Side-chain swaps in a minibinder against a Nostoc VapC family toxin

The site on this target, a VapC family toxin from a type II toxin-antitoxin system of an unclassified Nostoc, mixes strand backbone, nonpolar side chains and scattered charges. A binder must fit this uneven surface while compensating for the water it strips from polar groups. All structures and binding outcomes here are computed, not measured.

Target sequence: MSKFQILQIKVFVSAVSVWEIEIKRKKGQLKTPENLLQAIIDTQFSFLSITEHHAVKAASLPKHHKDPFDRLLIAQAILEKMVIITSDTQFLKYGVAVLFATK

Starting binder: MYLFIMLFFFLFLLDLLNSDDDDDDDDDEPTKVPADSEVSSLKDRFDRLASAIERLAEENGNIDKDSVKEIKKKLKILYKIFEKFVKEEKN

Predicted structure:
Amino acid sequence: MSKFQILQIKVFVSAVSVWEIEIKRKKGQLKTPENLLQAIIDTQFSFLSITEHHAVKAASLPKHHKDPFDRLLIAQAILEKMVIITSDTQFLKYGVAVLFATK
Amino acid sequence: MYLFIMLFFFLFLLDLLNSDDDDDDDDDEPTKVPADSEVSSLKDRFDRLASAIERLAEENGNIDKDSVKEIKKKLKILYKIFEKFVKEEKN
């Protein structure tokens, strides 16, 4: 009747993204603040843990992406019904809701 | 009720940091990438994230404006942390 469905936006940082960043940092391919995890905590963004259901879903995705990190992020977005903010148009192939940061 | 946005912004920011210009920009860039240039590109990326969330809120009239304000504040905090890191690494 009145505004019974006011939506609040809640933003999550996936543990998959943290994992990928740390791997690249260790390889010397990426420079980040030393305490990146604490920096994210300080911003008060929520974290999204990886679950076994995310892993099963990621394994069953069509083979459009080769990158296992992307596959797992897509699986999370599907199962948790989240919008992905990205500049990568390849995510559209999976039917996930995408918000493009460039547009 | 929540509209959950999974922020692949680390993928977004990862593309920025991975495009650490060393491999293919030698023709157009000066021999050193100035810290101000990297900071400017970083700010642009964070501004694009903020604008994307504002667009979402404009397109969905039932989104709580205070939520948008809070997210923008969090993005600014994160930007300042990365800005400090970028400037310190170049020193």

The 91-residue binder has one strand followed by three helices. Each step applies swaps to the parent sequence, meaning the best design so far.

1. After M1Q, F4Y, N62K and K74R, the binder shows a predicted gain in affinity, and the swaps are kept. Binder Tyr4 adds a hydroxyl while still lying against target Lys10, Phe12 and Met82, and Arg74 preserves lysine's hydrogen bond to the target Gln44 backbone. Binder positions 1 and 62 shed contacts, whereas binder Phe8 and Ile71 newly reach target Thr86 and Phe45, respectively. No single swap can be credited.

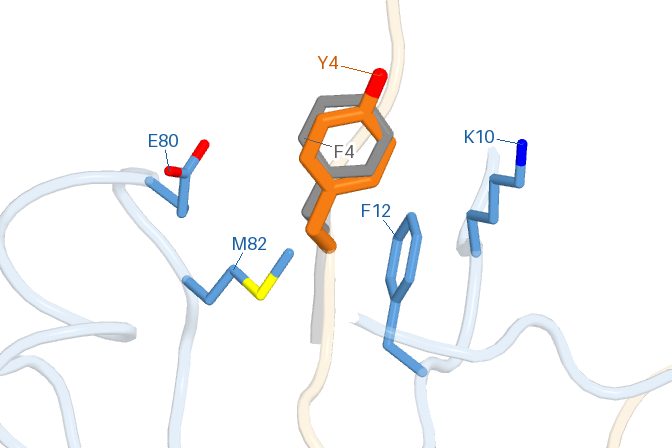
F4Y, with the old side chain gray, the new one orange, and target Lys10, Phe12, Glu80 and Met82 blue. Each close-up shows one of several predicted models, with close polar atoms joined by dashes; the discussion ignores those that don't recur across predictions.

2. Q1K with L7D is flagged for a predicted affinity loss and is discarded. Binder Lys1 gains contact with target Leu7, but aspartate at strand position 7 gives up leucine's contacts with target Phe45 and Ile85. Placing a carboxylate against target Val11 and Val13 is the likelier cost.

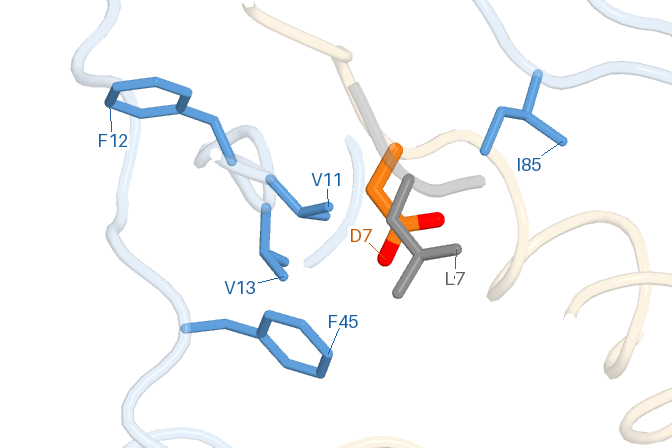
L7D beside target Val11, Val13, Phe45 and Ile85.

3. The variant Y2M, A52G, I77K and F85W has decreased predicted affinity and is dropped. In the second helix, Gly52 nearly loses touch with target Leu99. The other replacements keep their partners, and binder Trp85 even adds a hydrogen bond to the target Thr32 backbone, so the contacts leave the cause unclear.

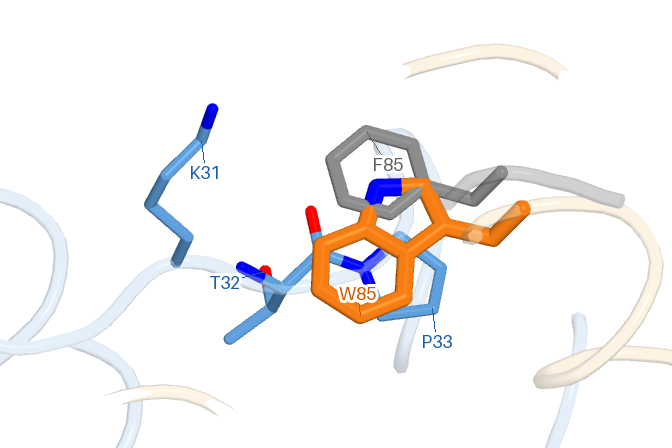
F85W beside target Lys31, Thr32 and Pro33.

4. Consider Y2Q with I63F. Modelled affinity is sharply lowered, and the parent sequence stands. Binder position 2 exchanges ring packing against target Gln8 and Lys10 for a hydrogen bond to the former, while loop position 63 shifts from target Ile9 to Leu7. Binder Ser67 also loses its bond to the target Ile9 backbone, suggesting a poorer fit along this strand.

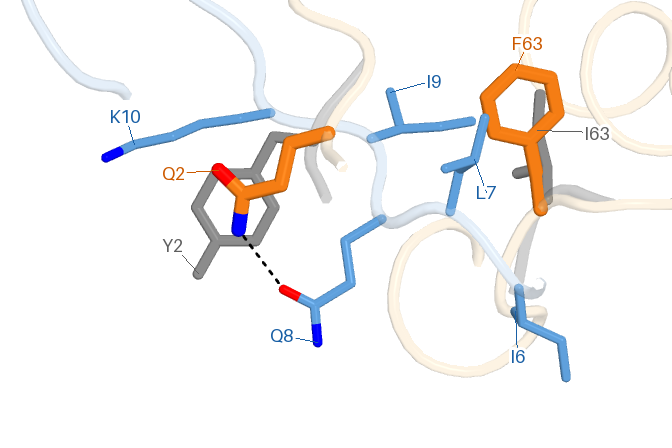
Y2Q and I63F beside target Leu7, Gln8, Ile9 and Lys10.

5. With D64P and R74Q, affinity is expected to decrease, so neither is kept. Binder Pro64 has no amide hydrogen and loses the backbone bond to target Leu7. In the third helix, the shorter Gln74 no longer bonds to target Gln44. Either missing bond could contribute.

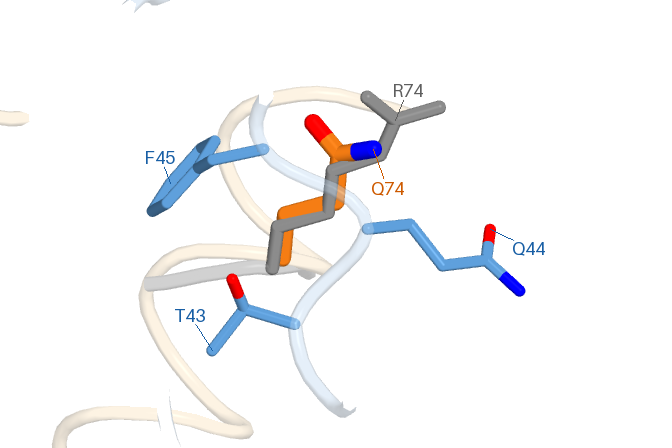
R74Q beside target Thr43, Gln44 and Phe45.

6. The predicted effect of M6L and D64S on binding is about neutral, leaving the parent sequence unchanged. Binder Leu6 remains nonpolar and trades target Gln76 for Phe12 and Ala77. Binder Ser64 loses packing against target Ile6 and Gln8 but, unlike proline, retains the backbone bond, which may make it tolerable.

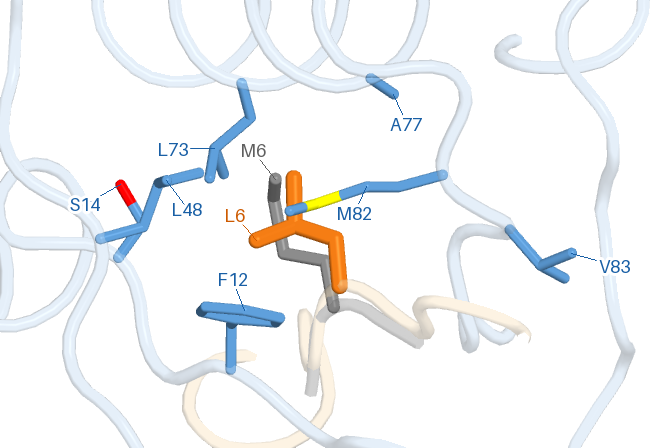
M6L beside target Phe12, Leu73, Ala77 and Met82.

7. After F8D, the binder gains predicted affinity, and the swap is carried forward. Just past the binder's strand, phenylalanine had touched target Leu73, Ile84, Ile85, Thr86 and Phe91. Aspartate instead brings a hydrogen bond to target Thr86 and backbone pairing with target Ile85. These bonds apparently outweigh both the lost packing and the nearby negative charge of target Asp70.

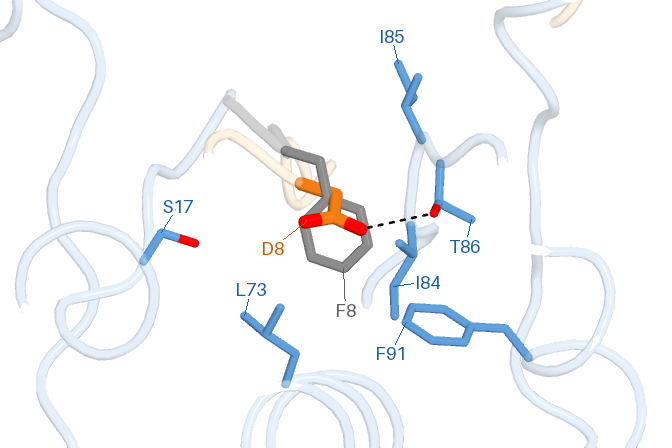
F8D beside target Leu73, Ile85, Thr86 and Phe91.

8. R45F, I53K and E89M are flagged for a large predicted affinity loss and are rejected. The variant cannot be placed reliably on the target. In the parent sequence, Arg45 and Glu89 only graze the site, whereas Ile53 rests on target Ile85, so burying a lysine there is a plausible but unisolated cause.

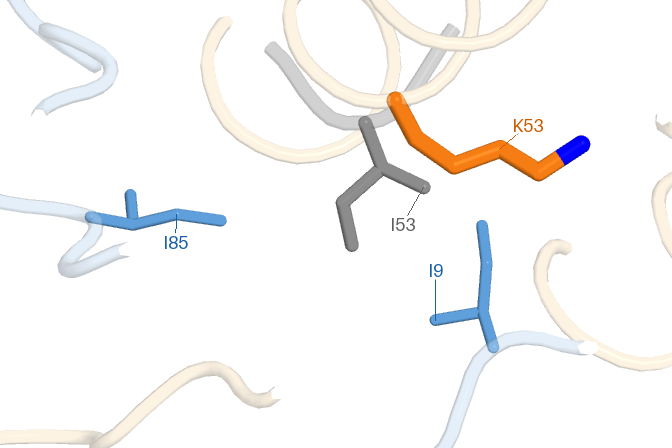
I53K, overlaid on the parent sequence's pose, beside target Ile9 and Ile85.

9. The variant I81F and F85W has increased predicted affinity and becomes the parent sequence. In the third helix, Phe81 keeps target Pro33 and Ala39 and adds Asn35 and Leu36, while binder Trp85 still covers target Lys31 through Pro33. Larger aromatic surfaces seem to suit this junction of loop and helix, although their shares cannot be separated.

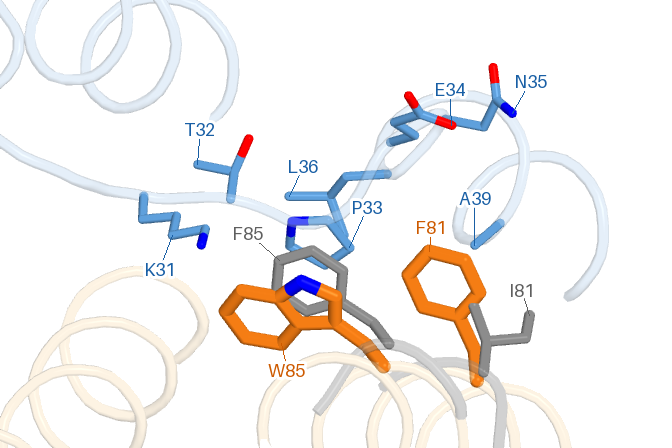
I81F and F85W beside target Lys31, Pro33, Asn35, Leu36 and Ala39.

10. Consider L7F, F9H and L49V. Computed affinity is lowered, and the swaps are dropped. Binder Phe7 keeps its backbone bond but loses packing with target Val11, Phe45 and Ile85, suggesting that shape matters here as well as hydrophobicity. Binder His9 meets target Thr86 as binder Asp8 loses its bond to that residue. Binder Val49 retains leucine's partners.

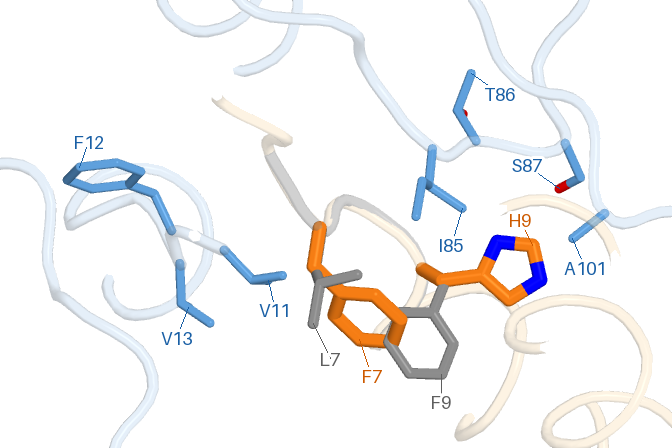
L7F and F9H beside target Val11, Phe12, Ile85 and Thr86.

11. With A52G alone, affinity is expected to stay roughly level, and the parent sequence is retained. Removing the methyl group loosens contact with target Leu99, which binder Leu56 also stops touching. This patch appears to contribute little, so glycine alone probably does not explain step 3.

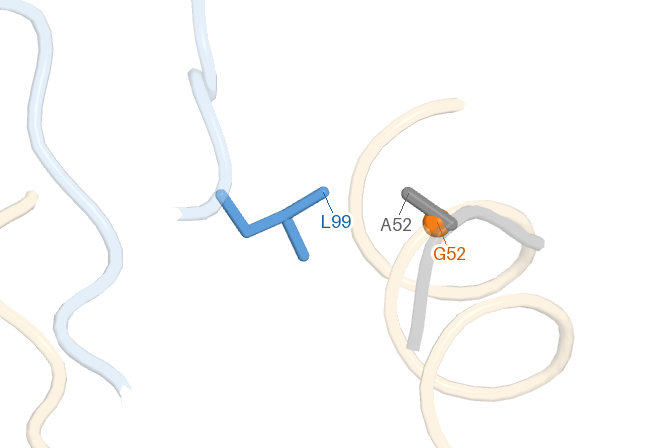
A52G beside target Leu99.

12. The predicted effect of D64N and F82Y on binding is a reduction, and both are discarded. Binder Asn64 keeps aspartate's contacts, and binder Tyr82 still meets target Pro33 and Leu36. A hydroxyl may be costly against these nonpolar partners, but the contacts do not settle the cause.

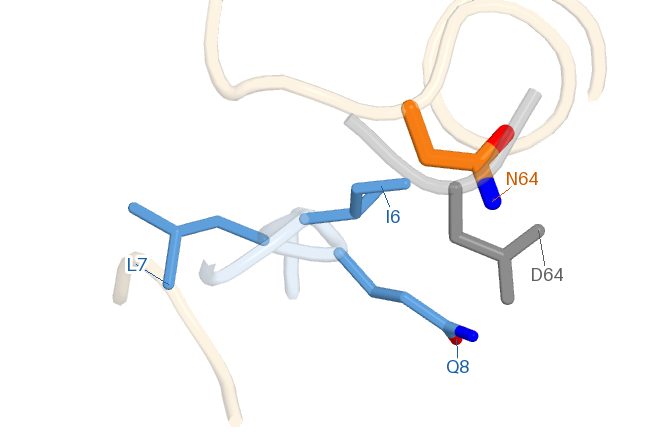
D64N beside target Ile6, Leu7 and Gln8.

13. After F12Y, D15R and L75F, the binder shows a computed gain in affinity, and all are kept. Binder Tyr12 stays on target Ser87 and Thr102, and binder Phe75 on target Phe45. In the first helix, Arg15 approaches the like charge of target Lys24, which should be unfavorable. The benefit may be indirect, since binder Leu11 now lies against target Lys24 and Leu30.

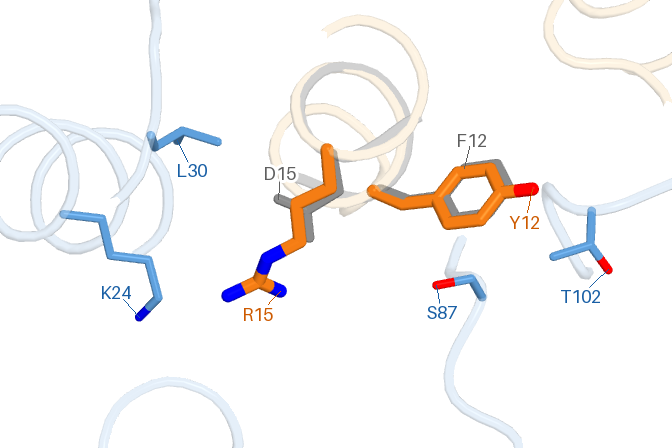
F12Y and D15R beside target Lys24, Leu30, Ser87 and Thr102.

14. L3H, F10L, D22E and R48M register as little change in predicted affinity and are not adopted. Binder His3 preserves backbone pairing with target Gln8 and Lys10. Binder Leu10 loses target Val13, while binder Met48 trades a hydrogen bond for wider packing over target Ala101 through Lys103. These shifts may cancel. Binder position 22 has no stable partner either way.

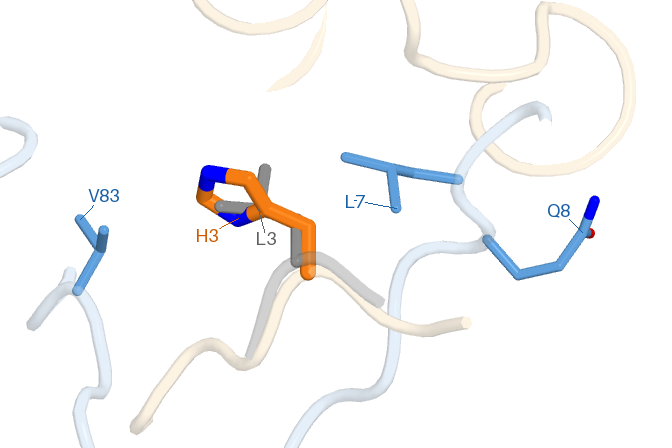
L3H beside target Leu7, Gln8 and Val83.

15. The variant R45I, I71T and E89Q roughly matches the parent sequence in predicted affinity and does not replace it. Binder Thr71 loses target Val11 but, branched like isoleucine, still touches target Ile9. Binder positions 45 and 89 make marginal contact at most, which probably explains their tolerance here.

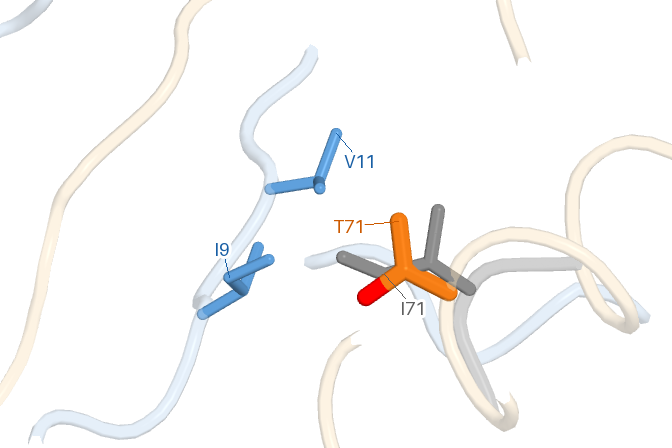
I71T beside target Ile9 and Val11.

16. Consider I53V with F81N. Predicted affinity is lowered, and the parent sequence stands. Binder Val53 no longer reaches target Ile85, and binder Asn81 loses target Pro33, Asn35 and Leu36. Both swaps remove nonpolar surface, the probable source of the loss.

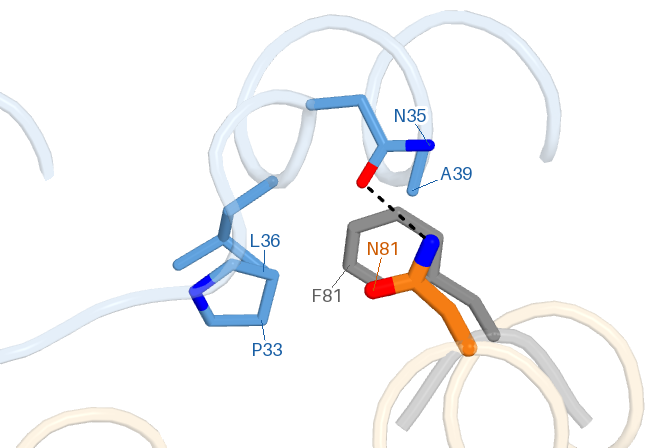
F81N beside target Pro33, Asn35, Leu36 and Ala39.

17. With R74M, F81K and F82R, affinity is expected to fall steeply, and the variant is rejected. No dependable complex emerges. Methionine cannot reproduce arginine's hydrogen bonds to the backbone of target Thr43 and Gln44, and positive charges replace the rings that covered target Leu36. Any of these changes could disrupt docking of the third helix.

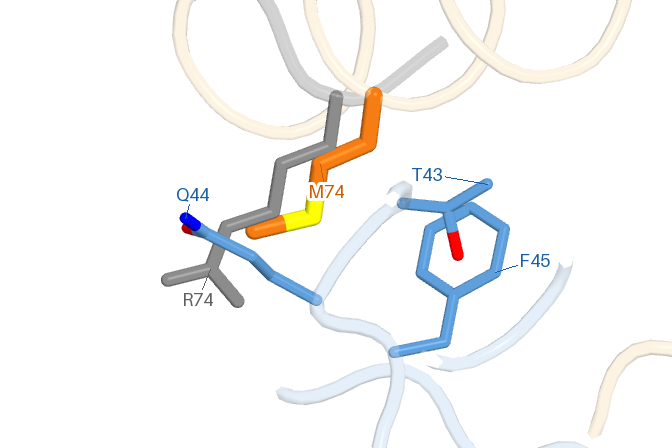
R74M beside target Thr43, Gln44 and Phe45.

18. The modelled effect of R45E, L56W and I63L on binding is a reduction, and none is kept. Binder Trp56 retains target Val83 and reaches Leu99, which binder Ala52 ceases to touch. Binder Leu63 stays on target Ile9, and binder Glu45 only brushes target Ala101. Crowding by tryptophan is possible, but the contacts give no clear explanation.

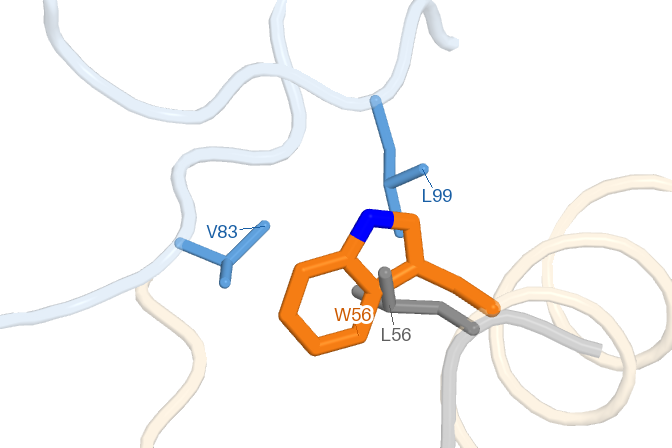
L56W beside target Val83 and Leu99.

The best design overall comes from step 13 and is predicted to bind far better than the start, with a confidently modelled interface. It carries M1Q, F4Y, F8D, F12Y, D15R, N62K, K74R, L75F, I81F and F85W.

Final binder: QYLYIMLDFFLYLLRLLNSDDDDDDDDDEPTKVPADSEVSSLKDRFDRLASAIERLAEENGKIDKDSVKEIKKRFKILYKFFEKWVKEEKN

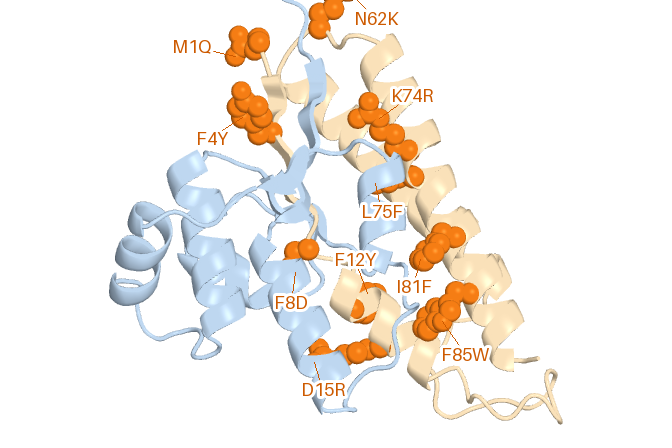
The final complex, with the target pale blue, the binder pale orange, and side chains that differ from the start as orange spheres.

The predictions favor a binder strand that pairs its backbone with target Gln8, Lys10 and Phe12 on one side and Val83 and Ile85 on the other. Along it, the favored design has aromatic rings at binder positions 2 and 4, nonpolar side chains at 5 and 6, and leucine at 7. Aspartate at 8, bonded to target Thr86, is the only gain traced to a single swap.

Elsewhere on the binder, the predictions favor isoleucine at 53 and 63, a backbone amide hydrogen at 64, a long hydrogen-bond donor at 74, phenylalanines at 81 and 82, and a large aromatic ring at 85. Though drawn from combined swaps, they argue against charge at 7, 53, 81 or 82, an aromatic ring at 7, proline at 64, and smaller side chains at 53 and 81.